User: The target is acetyl-CoA synthetase: MPSASSGPCRAGHAEVSVSPGDPVRRRLCVRPGAVVTLVLRPRMDDKRWTGVVSSAPALVAPSEWGLDADGTAHATLRCAGTRGGTAKVTVVAKAPDVAGAARPAFTLDVDVVPYAQQG

The starting binder is a nanobody, numbered sequentially rather than by an antibody scheme: DVQLVESGGGLVQAGGSLGLSCAASGTNFRVFLVGWYRQAPGKQREMVATSNVQLPPRYADSAKGRFTISRDNAKNTVYLQMNSLKPEDTAVYYCNYLVFVTDDYLPDYWGQGTQVTVSS

Co-folded model of the target and the binder:
């Protein structure tokens, strides 16, 4: 029988790339144990990618964050939580070393869907 | 609003150590990024160390191996342990909190600074 969980949920490693002009909010379905690499291309404005935060780090935890010389940011998200759930992963951008508030500049909604639904 | 109080600065001989602290108080907010910056006379303010609540800390090259940032989230306090101090570390040190006040608004707050002077 085809599995009810055979839809778009990613297992293992997945990559999400964000370029200027792309939607600022996206959704991803993953299985527990997935590792998501988030790659954010340099912004077209004066702001730089500054960091990442998860609304539910027990479910989706940032484990790496880096910024390349060209302004590309990389984040690694480790998806756990055998009970499943949803985490909102927010990436923030800020003008360097100037006064002014940082802003959320990209959001990834991550749904962690347990394998138990395959049963 | 968020108010920051730095402490721990002072005069120390080269090779010595100092610990800085920065306590944040105010209405409900969620910390996104905290850090220590410094400004020496005639120079621009530069990052020394930063800490995201969910990731390992990051350090300026000049601080690596000598300085350690740490946090106590329950007390909303960030620390900077400075070891093996050099005259070049002489500066006013500022703490910075970048916080979510709403989901869409992340103001940053700066302390008034604490002087660190390292004599030879």
């Amino acid at each position: 029988m085809p599995s009810a969980s055979s839809g778009p949920c990613r297992a293992g490693h997945a990559e999400v790339s964000v370029s200027p002009g792309d939607p600022v909010r996206r959704r991803l379905c993953v299985r527990p144990g997935a590792v998501v690499t988030l790659v954010l291309r340099p912004r077209m404005d004066d702001k730089r990618w500054t960091g990442v935060v998860s609304s539910a780090p027990a479910l989706v935890a940032p484990s790496e964050w880096g910024l390349d010389a060209d302004g590309t940011a990389h984040a690694t998200l480790r998806c756990a939580g055998t009970r499943g759930g949803t985490a909102k992963v927010t990436v923030v951008a800020k003008a360097p070393d100037v006064a002014g508030a940082a802003r959320p500049a990209f959001t990834l909604d991550v749904d962690v869907v347990p394998y138990a639904q395959q049963g | 609003d968020v108010q920051l109080v730095e402490s721990g600065g002072g005069l120390v001989q080269a090779g010595g150590s100092l610990g800085l602290s920065c306590a944040a108080s105010g209405t409900n907010f969620r910390v996104f990024l905290v850090g220590w910056y410094r400004q020496a006379p005639g120079k621009q303010r530069e990052m020394v160390a930063t800490s995201n609540v969910q990731l390992p800390p990051r350090y300026a090259d000049s601080a690596k191996g000598r300085f350690t940032i740490s946090r106590d989230n329950a007390k909303n306090t960030v620390y900077l342990q400075m070891n093996s101090l050099k005259p070049e570390d002489t500066a006013v040190y500022y703490c910075n909190y970048l916080v979510f006040v709403t989901d869409d608004y992340l103001p940053d707050y700066w302390g008034q600074g604490t002087q660190v002077t390292v004599s030879s």

All structures and binding effects here come from predictions of the complex, not from measurements.

Binder Pro56, in CDR2, only grazes target Ser63. Does Pro56Ile leave the predicted affinity intact?

Model: No, predicted affinity drops sharply, and the starting design remains the incumbent. The variant has no reliable docking arrangement. So slight a contact hardly explains the loss; proline's rigid ring may instead be holding CDR2 in shape.

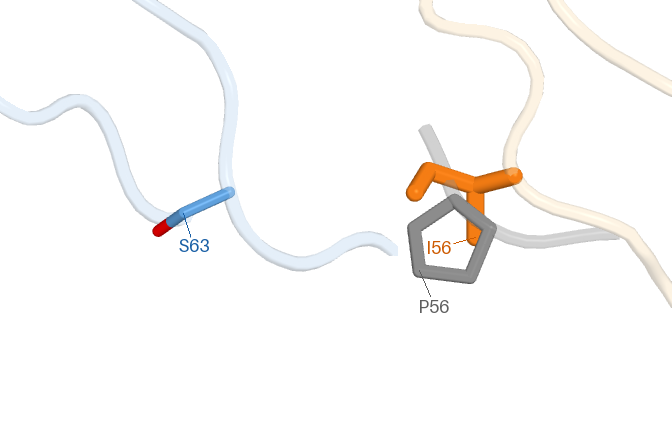
Pro56Ile overlaid on the earlier pose near target Ser63, with the old side chain gray, the new one orange and the target blue. Here and below, any dashes link polar atoms that lie close in one sampled model; the text counts only contacts that most of the models share.

User: Binder Asn52, in CDR2, hydrogen-bonds to the backbone of target Val52, and Asp103, in CDR3, forms a salt bridge with target Lys88. What's the binding outcome of Asn52Val with Asp103Glu?

Model: A predicted improvement, making this variant the incumbent. The new valine gives up the hydrogen bond and lightly brushes target Thr50, Gly51 and Val52. Glu103 keeps the salt bridge, and binder Tyr105 gains contact with target Arg103. Glutamate's extra reach may let CDR3 settle better, but neither mutation can be credited alone.

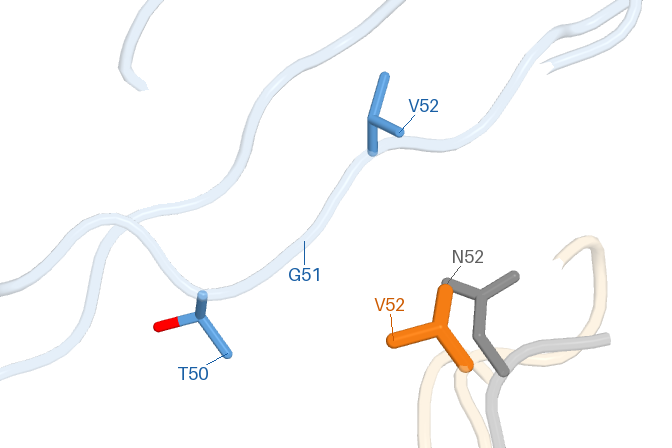
Asn52Val beside target Thr50, Gly51 and Val52.

User: Binder Leu55, in CDR2, rests against target Pro62, Ser63, Glu64 and Trp65. Is Leu55Phe expected to enhance or reduce affinity?

Model: It is expected to reduce it greatly. The complex is no longer modelled with confidence. Phenylalanine is still hydrophobic, so its larger, flat ring may simply fit this patch less well than branched leucine.

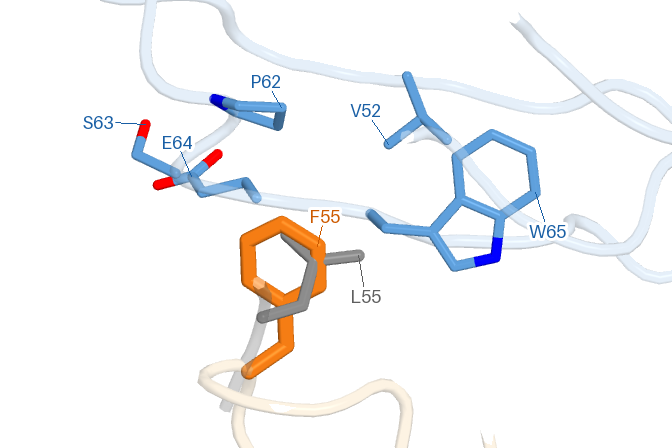
Leu55Phe with target Val52 and Pro62 through Trp65.

User: In CDR3, Leu106 lies against target Val92, Ala102, Arg103 and Pro104, sharing a backbone hydrogen bond with Ala102. Binder Asp108 contacts target Lys94 and forms a salt bridge with it. Do Leu106Phe and Asp108Glu together strengthen binding?

Model: No, predicted binding gets much weaker, and no convincing pose emerges. The ring could crowd the paired backbones, or the longer acid could misalign the salt bridge. This variant cannot separate the two.

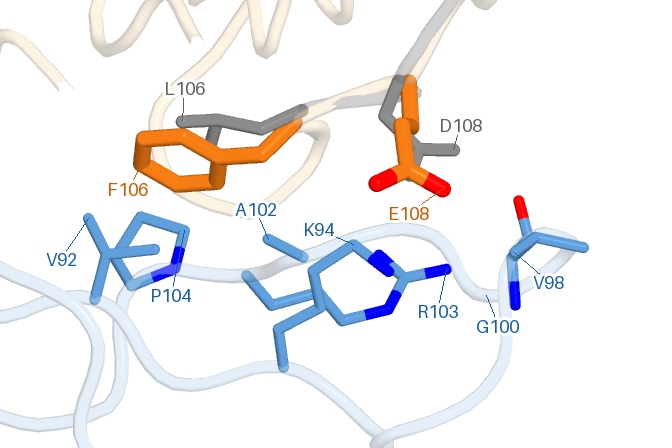
Leu106Phe and Asp108Glu overlaid on the earlier pose, near target Val92, Lys94 and Ala102 through Pro104.

User: Back at binder Leu55, which covers target Pro62 through Trp65, is binding diminished in the Leu55Asp variant?

Model: Yes, it is predicted to be severely diminished, with the binder's placement uncertain. Aspartate probably sacrifices nonpolar packing while bringing a negative charge close to target Glu64.

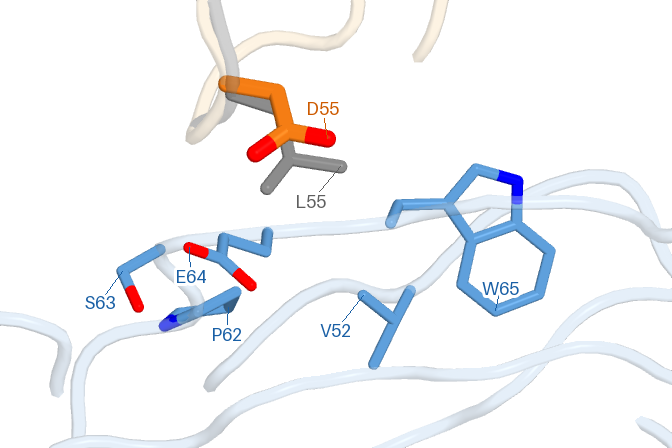
Leu55Asp superimposed on the earlier pose, with target Val52 and Pro62 through Trp65.

User: Does Leu55Arg, putting the opposite charge against that same stretch, leave affinity intact?

Model: No, computed affinity falls steeply, again without a dependable pose. Arginine could in principle pair with target Glu64, but both charges and an aromatic ring all fare badly here. That suggests a need for a compact, nonpolar side chain.

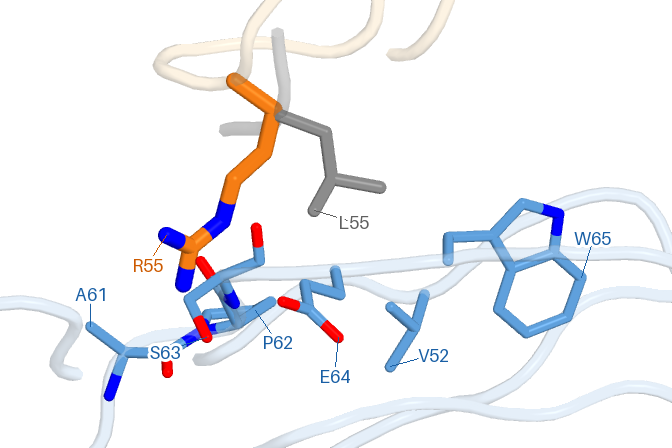
Leu55Arg overlaid on the earlier pose, with target Val52 and Ala61 through Trp65.

User: Binder Arg58, in CDR2, skims target Trp65 and Gly66, while binder Glu103 pairs with target Lys88. What's the binding outcome of Arg58Val with Glu103Phe?

Model: A predicted reduction, so the incumbent stays. Val58 makes no consistent target contact, and Phe103 leans on Lys88 without a salt bridge. Binder Leu55 trades target Glu64 for Val52, and binder Tyr105 loses target Ala101 and Arg103. The missing charge pair is a plausible cause, though Arg58Val may contribute.

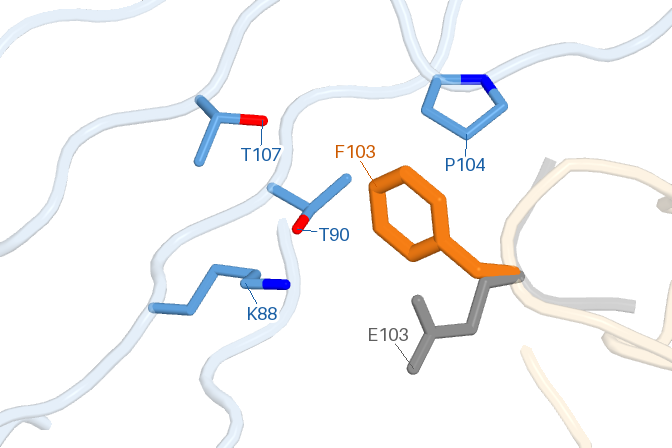
Glu103Phe among target Lys88, Thr90, Pro104 and Thr107.

User: Binder Tyr105, in CDR3, sits against target Ala101 and Arg103. Is Tyr105Phe expected to be affinity-enhancing or affinity-reducing?

Model: It is expected to be strongly reducing, leaving no trustworthy pose. Only a hydroxyl is removed, and tyrosine's packing contacts don't explain why that matters so much. It may help support the loop's conformation.

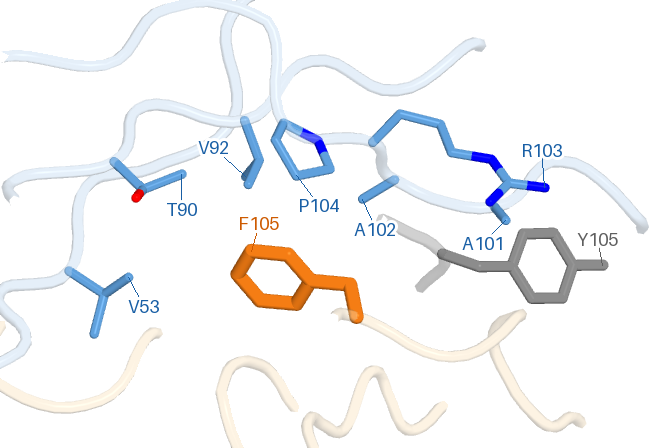
Tyr105Phe with target Val53, Thr90, Val92 and Ala101 through Pro104.

User: Gln54, in CDR2, contacts target Val53, Ser54 and Pro57 and hydrogen-bonds to the Ser54 backbone. Leu98, in CDR3, touches target Lys94 and Ala102. Does Gln54Asn with Leu98Asp strengthen binding?

Model: No, modelled binding becomes far weaker, and the binder cannot be placed reliably. Asparagine may be too short for the hydrogen bond, and aspartate may be costly to bury even beside a lysine. Either could be responsible.

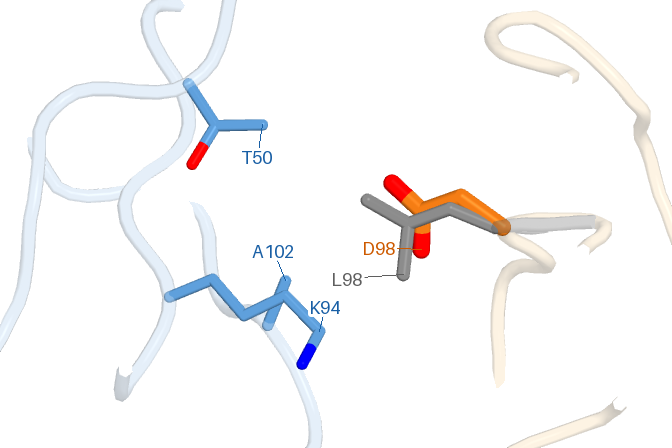
Leu98Asp superimposed on the earlier pose, near target Thr50, Lys94 and Ala102.

User: Phe32, in CDR1, lies across target Gly51, Val52, Val53 and Val92, and binder Tyr105 meets target Ala101 and Arg103. Is binding diminished in the variant with Phe32Tyr and Tyr105His?

Model: Yes, heavily diminished in the prediction, which yields no credible complex. Tyrosine may push a hydroxyl into a nonpolar patch, while histidine offers a smaller packing surface. Position 105 is sensitive by itself, so the loss cannot be pinned on Phe32Tyr.

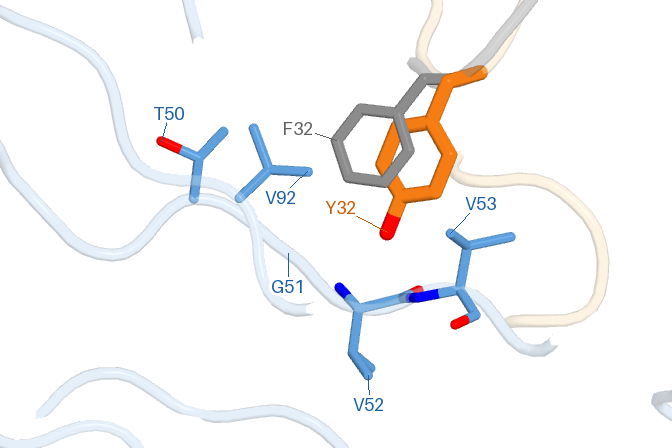
Phe32Tyr overlaid on the earlier pose, with target Thr50 through Val53 and Val92.

User: Binder Phe32 covers that valine-rich patch, and Asp104, in CDR3, has a backbone hydrogen bond to target Arg103. Does Phe32Trp with Asp104Glu leave affinity intact?

Model: No, expected affinity drops a long way, and the docking is uncertain. Tryptophan may be too bulky for the patch, or glutamate may alter the turn of CDR3; their effects aren't separated.

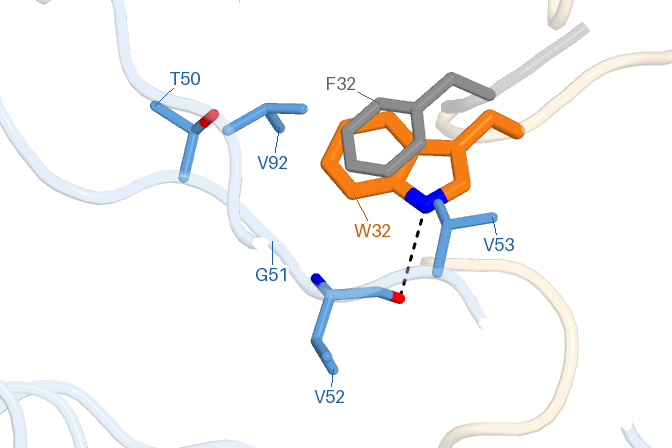
Phe32Trp beside target Thr50 through Val53 and Val92.

User: Binder Phe32 and Leu106 both touch target Val92, with the leucine also covering Ala102 through Pro104. What's the binding outcome of Phe32Tyr with Leu106Arg?

Model: A large predicted reduction, with no well-defined binding mode. Both mutations add polarity around target Val92, which probably suits nonpolar partners, but their individual shares are unknown.

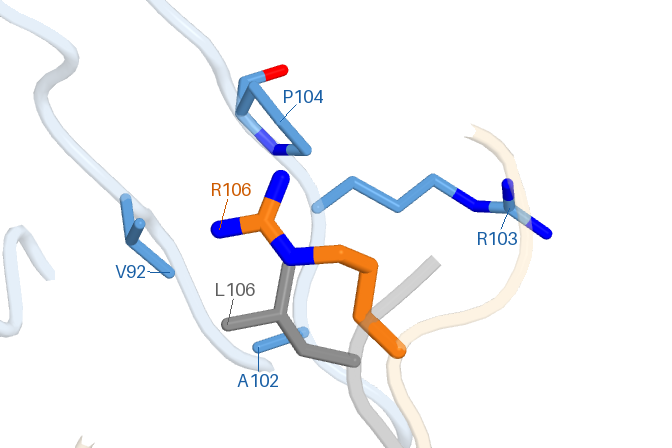
Leu106Arg laid onto the earlier pose, with target Val92 and Ala102 through Pro104.

User: Leu33, in CDR1, just reaches target Thr50, and Phe100, in CDR3, rests on target Val53. Is Leu33Met with Phe100Leu expected to enhance or reduce affinity?

Model: The pair is expected to reduce it sharply, and no pose is convincing. Leucine may cover Val53 less well than the aromatic ring does, although this variant alone cannot rule out the methionine.

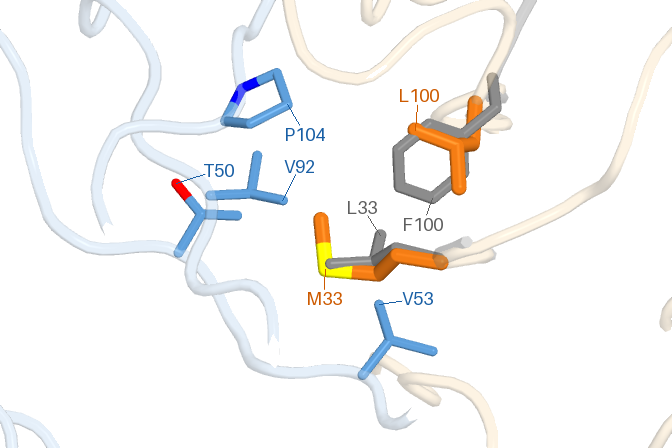
Phe100Leu and Leu33Met overlaid on the earlier pose, with target Thr50, Val53, Val92 and Pro104.

User: With binder Leu33 grazing target Thr50 and binder Leu55 against target Pro62 through Trp65, do Leu33Tyr and Leu55Met strengthen binding?

Model: No, binding is computed to get much weaker, without a reliable complex. That fits a preference for leucine's shape at position 55, though a bulky tyrosine at 33 could also be disruptive.

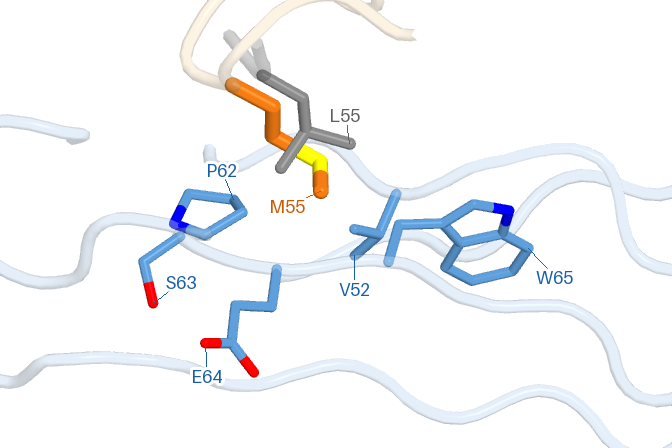
Leu55Met with target Val52 and Pro62 through Trp65.

User: Binder Leu33 has that marginal contact with target Thr50, and binder Leu98 lies against target Lys94 and Ala102. Is binding diminished in the variant with Leu33Met and Leu98Met?

Model: No; it is predicted to be enhanced, and both mutations join the incumbent. Met33 now packs against Thr50, while Met98 keeps Lys94 and Ala102 and also reaches Thr50. Long, flexible methionine probably fills space that leucine leaves open. The result also points to Phe100Leu as the likelier problem in its earlier pairing with Leu33Met.

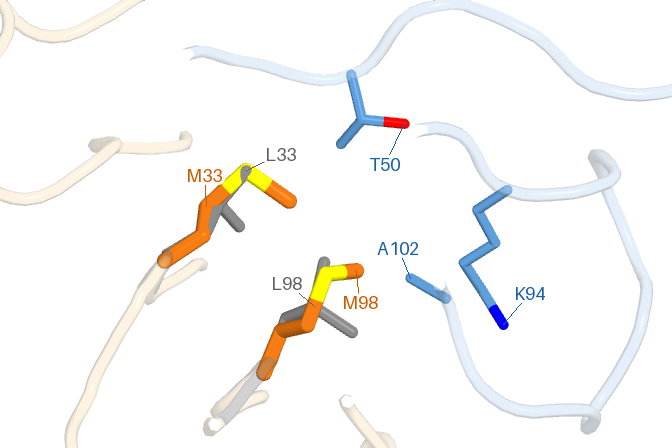
Leu98Met and Leu33Met around target Thr50, Lys94 and Ala102.

User: Binder Pro107, in CDR3, makes only glancing contact with target Ala101. Does Pro107Arg leave affinity intact?

Model: Predicted affinity actually increases, and this variant becomes the incumbent. Arg107 has no persistent target contact, but the interface shifts elsewhere. Binder Phe32 gains target Thr50, framework Tyr37 gains target Val98, and binder Gln54 gains target Pro62. Meanwhile, binder Leu55 loses target Pro62 and Glu64, and binder Asp104 loses its backbone hydrogen bond to target Arg103. The benefit seems indirect, perhaps because releasing proline's backbone constraint lets the binder reseat.

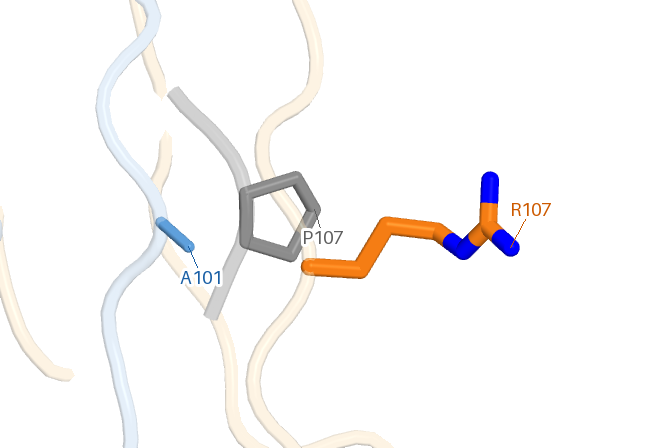
Pro107Arg near target Ala101.

User: In this incumbent, binder Met98 touches target Lys94 and Ala102. What's the binding outcome of the reversion Met98Leu?

Model: No meaningful shift is predicted, so the incumbent keeps Met98. Leucine retains Ala102 but loses Lys94, apparently at little cost. This suggests that Met33 supplies more of the benefit of the two methionines, although Arg107 is now present and complicates the comparison.

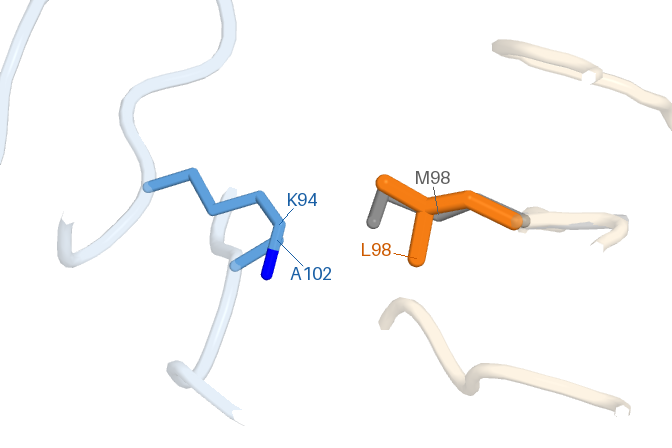
Met98Leu beside target Lys94 and Ala102.

User: Which design is best overall, and what does this target want from a binder?

Model: The best carries Leu33Met, Asn52Val, Leu98Met, Asp103Glu and Pro107Arg. Its interface is modelled confidently, and it is predicted to bind far better than the starting design.

Its sequence is: DVQLVESGGGLVQAGGSLGLSCAASGTNFRVFMVGWYRQAPGKQREMVATSVVQLPPRYADSAKGRFTISRDNAKNTVYLQMNSLKPEDTAVYYCNYMVFVTEDYLRDYWGQGTQVTVSS

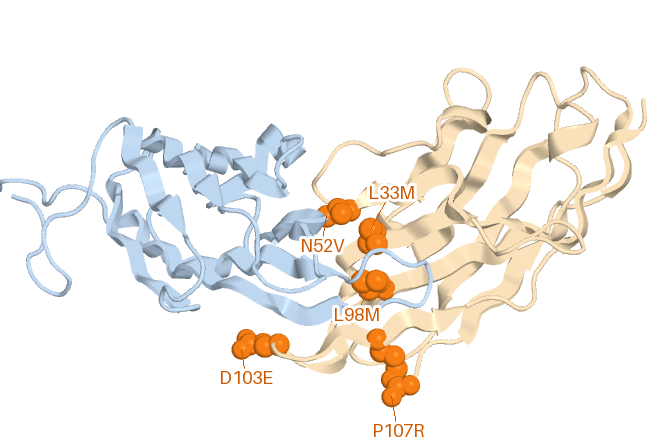
The final complex, with the target pale blue, the binder pale orange and side chains that differ from the start as orange spheres.

The predictions favor closely fitted nonpolar side chains across the target's strands. Binder Phe32 covers target Thr50, Gly51, Val53 and Val92; binder Phe100 meets target Val53 and Thr90; and binder Leu106 lies on target Val92 and Ala102 through Pro104. Binder Leu55, against target Val52 and Trp65, outperforms phenylalanine, aspartate and arginine. Methionine suits binder position 33 beside target Thr50, either methionine or leucine serves at 98, and framework Tyr37, Arg45 and Trp110 gather around target Val98.

They also favor two polar anchors: binder Gln54 bonding to the backbone of target Ser54, and an acid at binder position 103 pairing with target Lys88. Binder Pro56 and Tyr105 are best kept, whereas arginine is preferred to proline at 107, so even residues with little contact can matter.

The predictions argue against adding charge or bulk at binder position 55. Extra bulk or polarity at 32 and 106, aspartate at 98, a smaller residue at 100 and loss of the acid at 103 also look unfavorable, though that evidence comes only from paired mutations.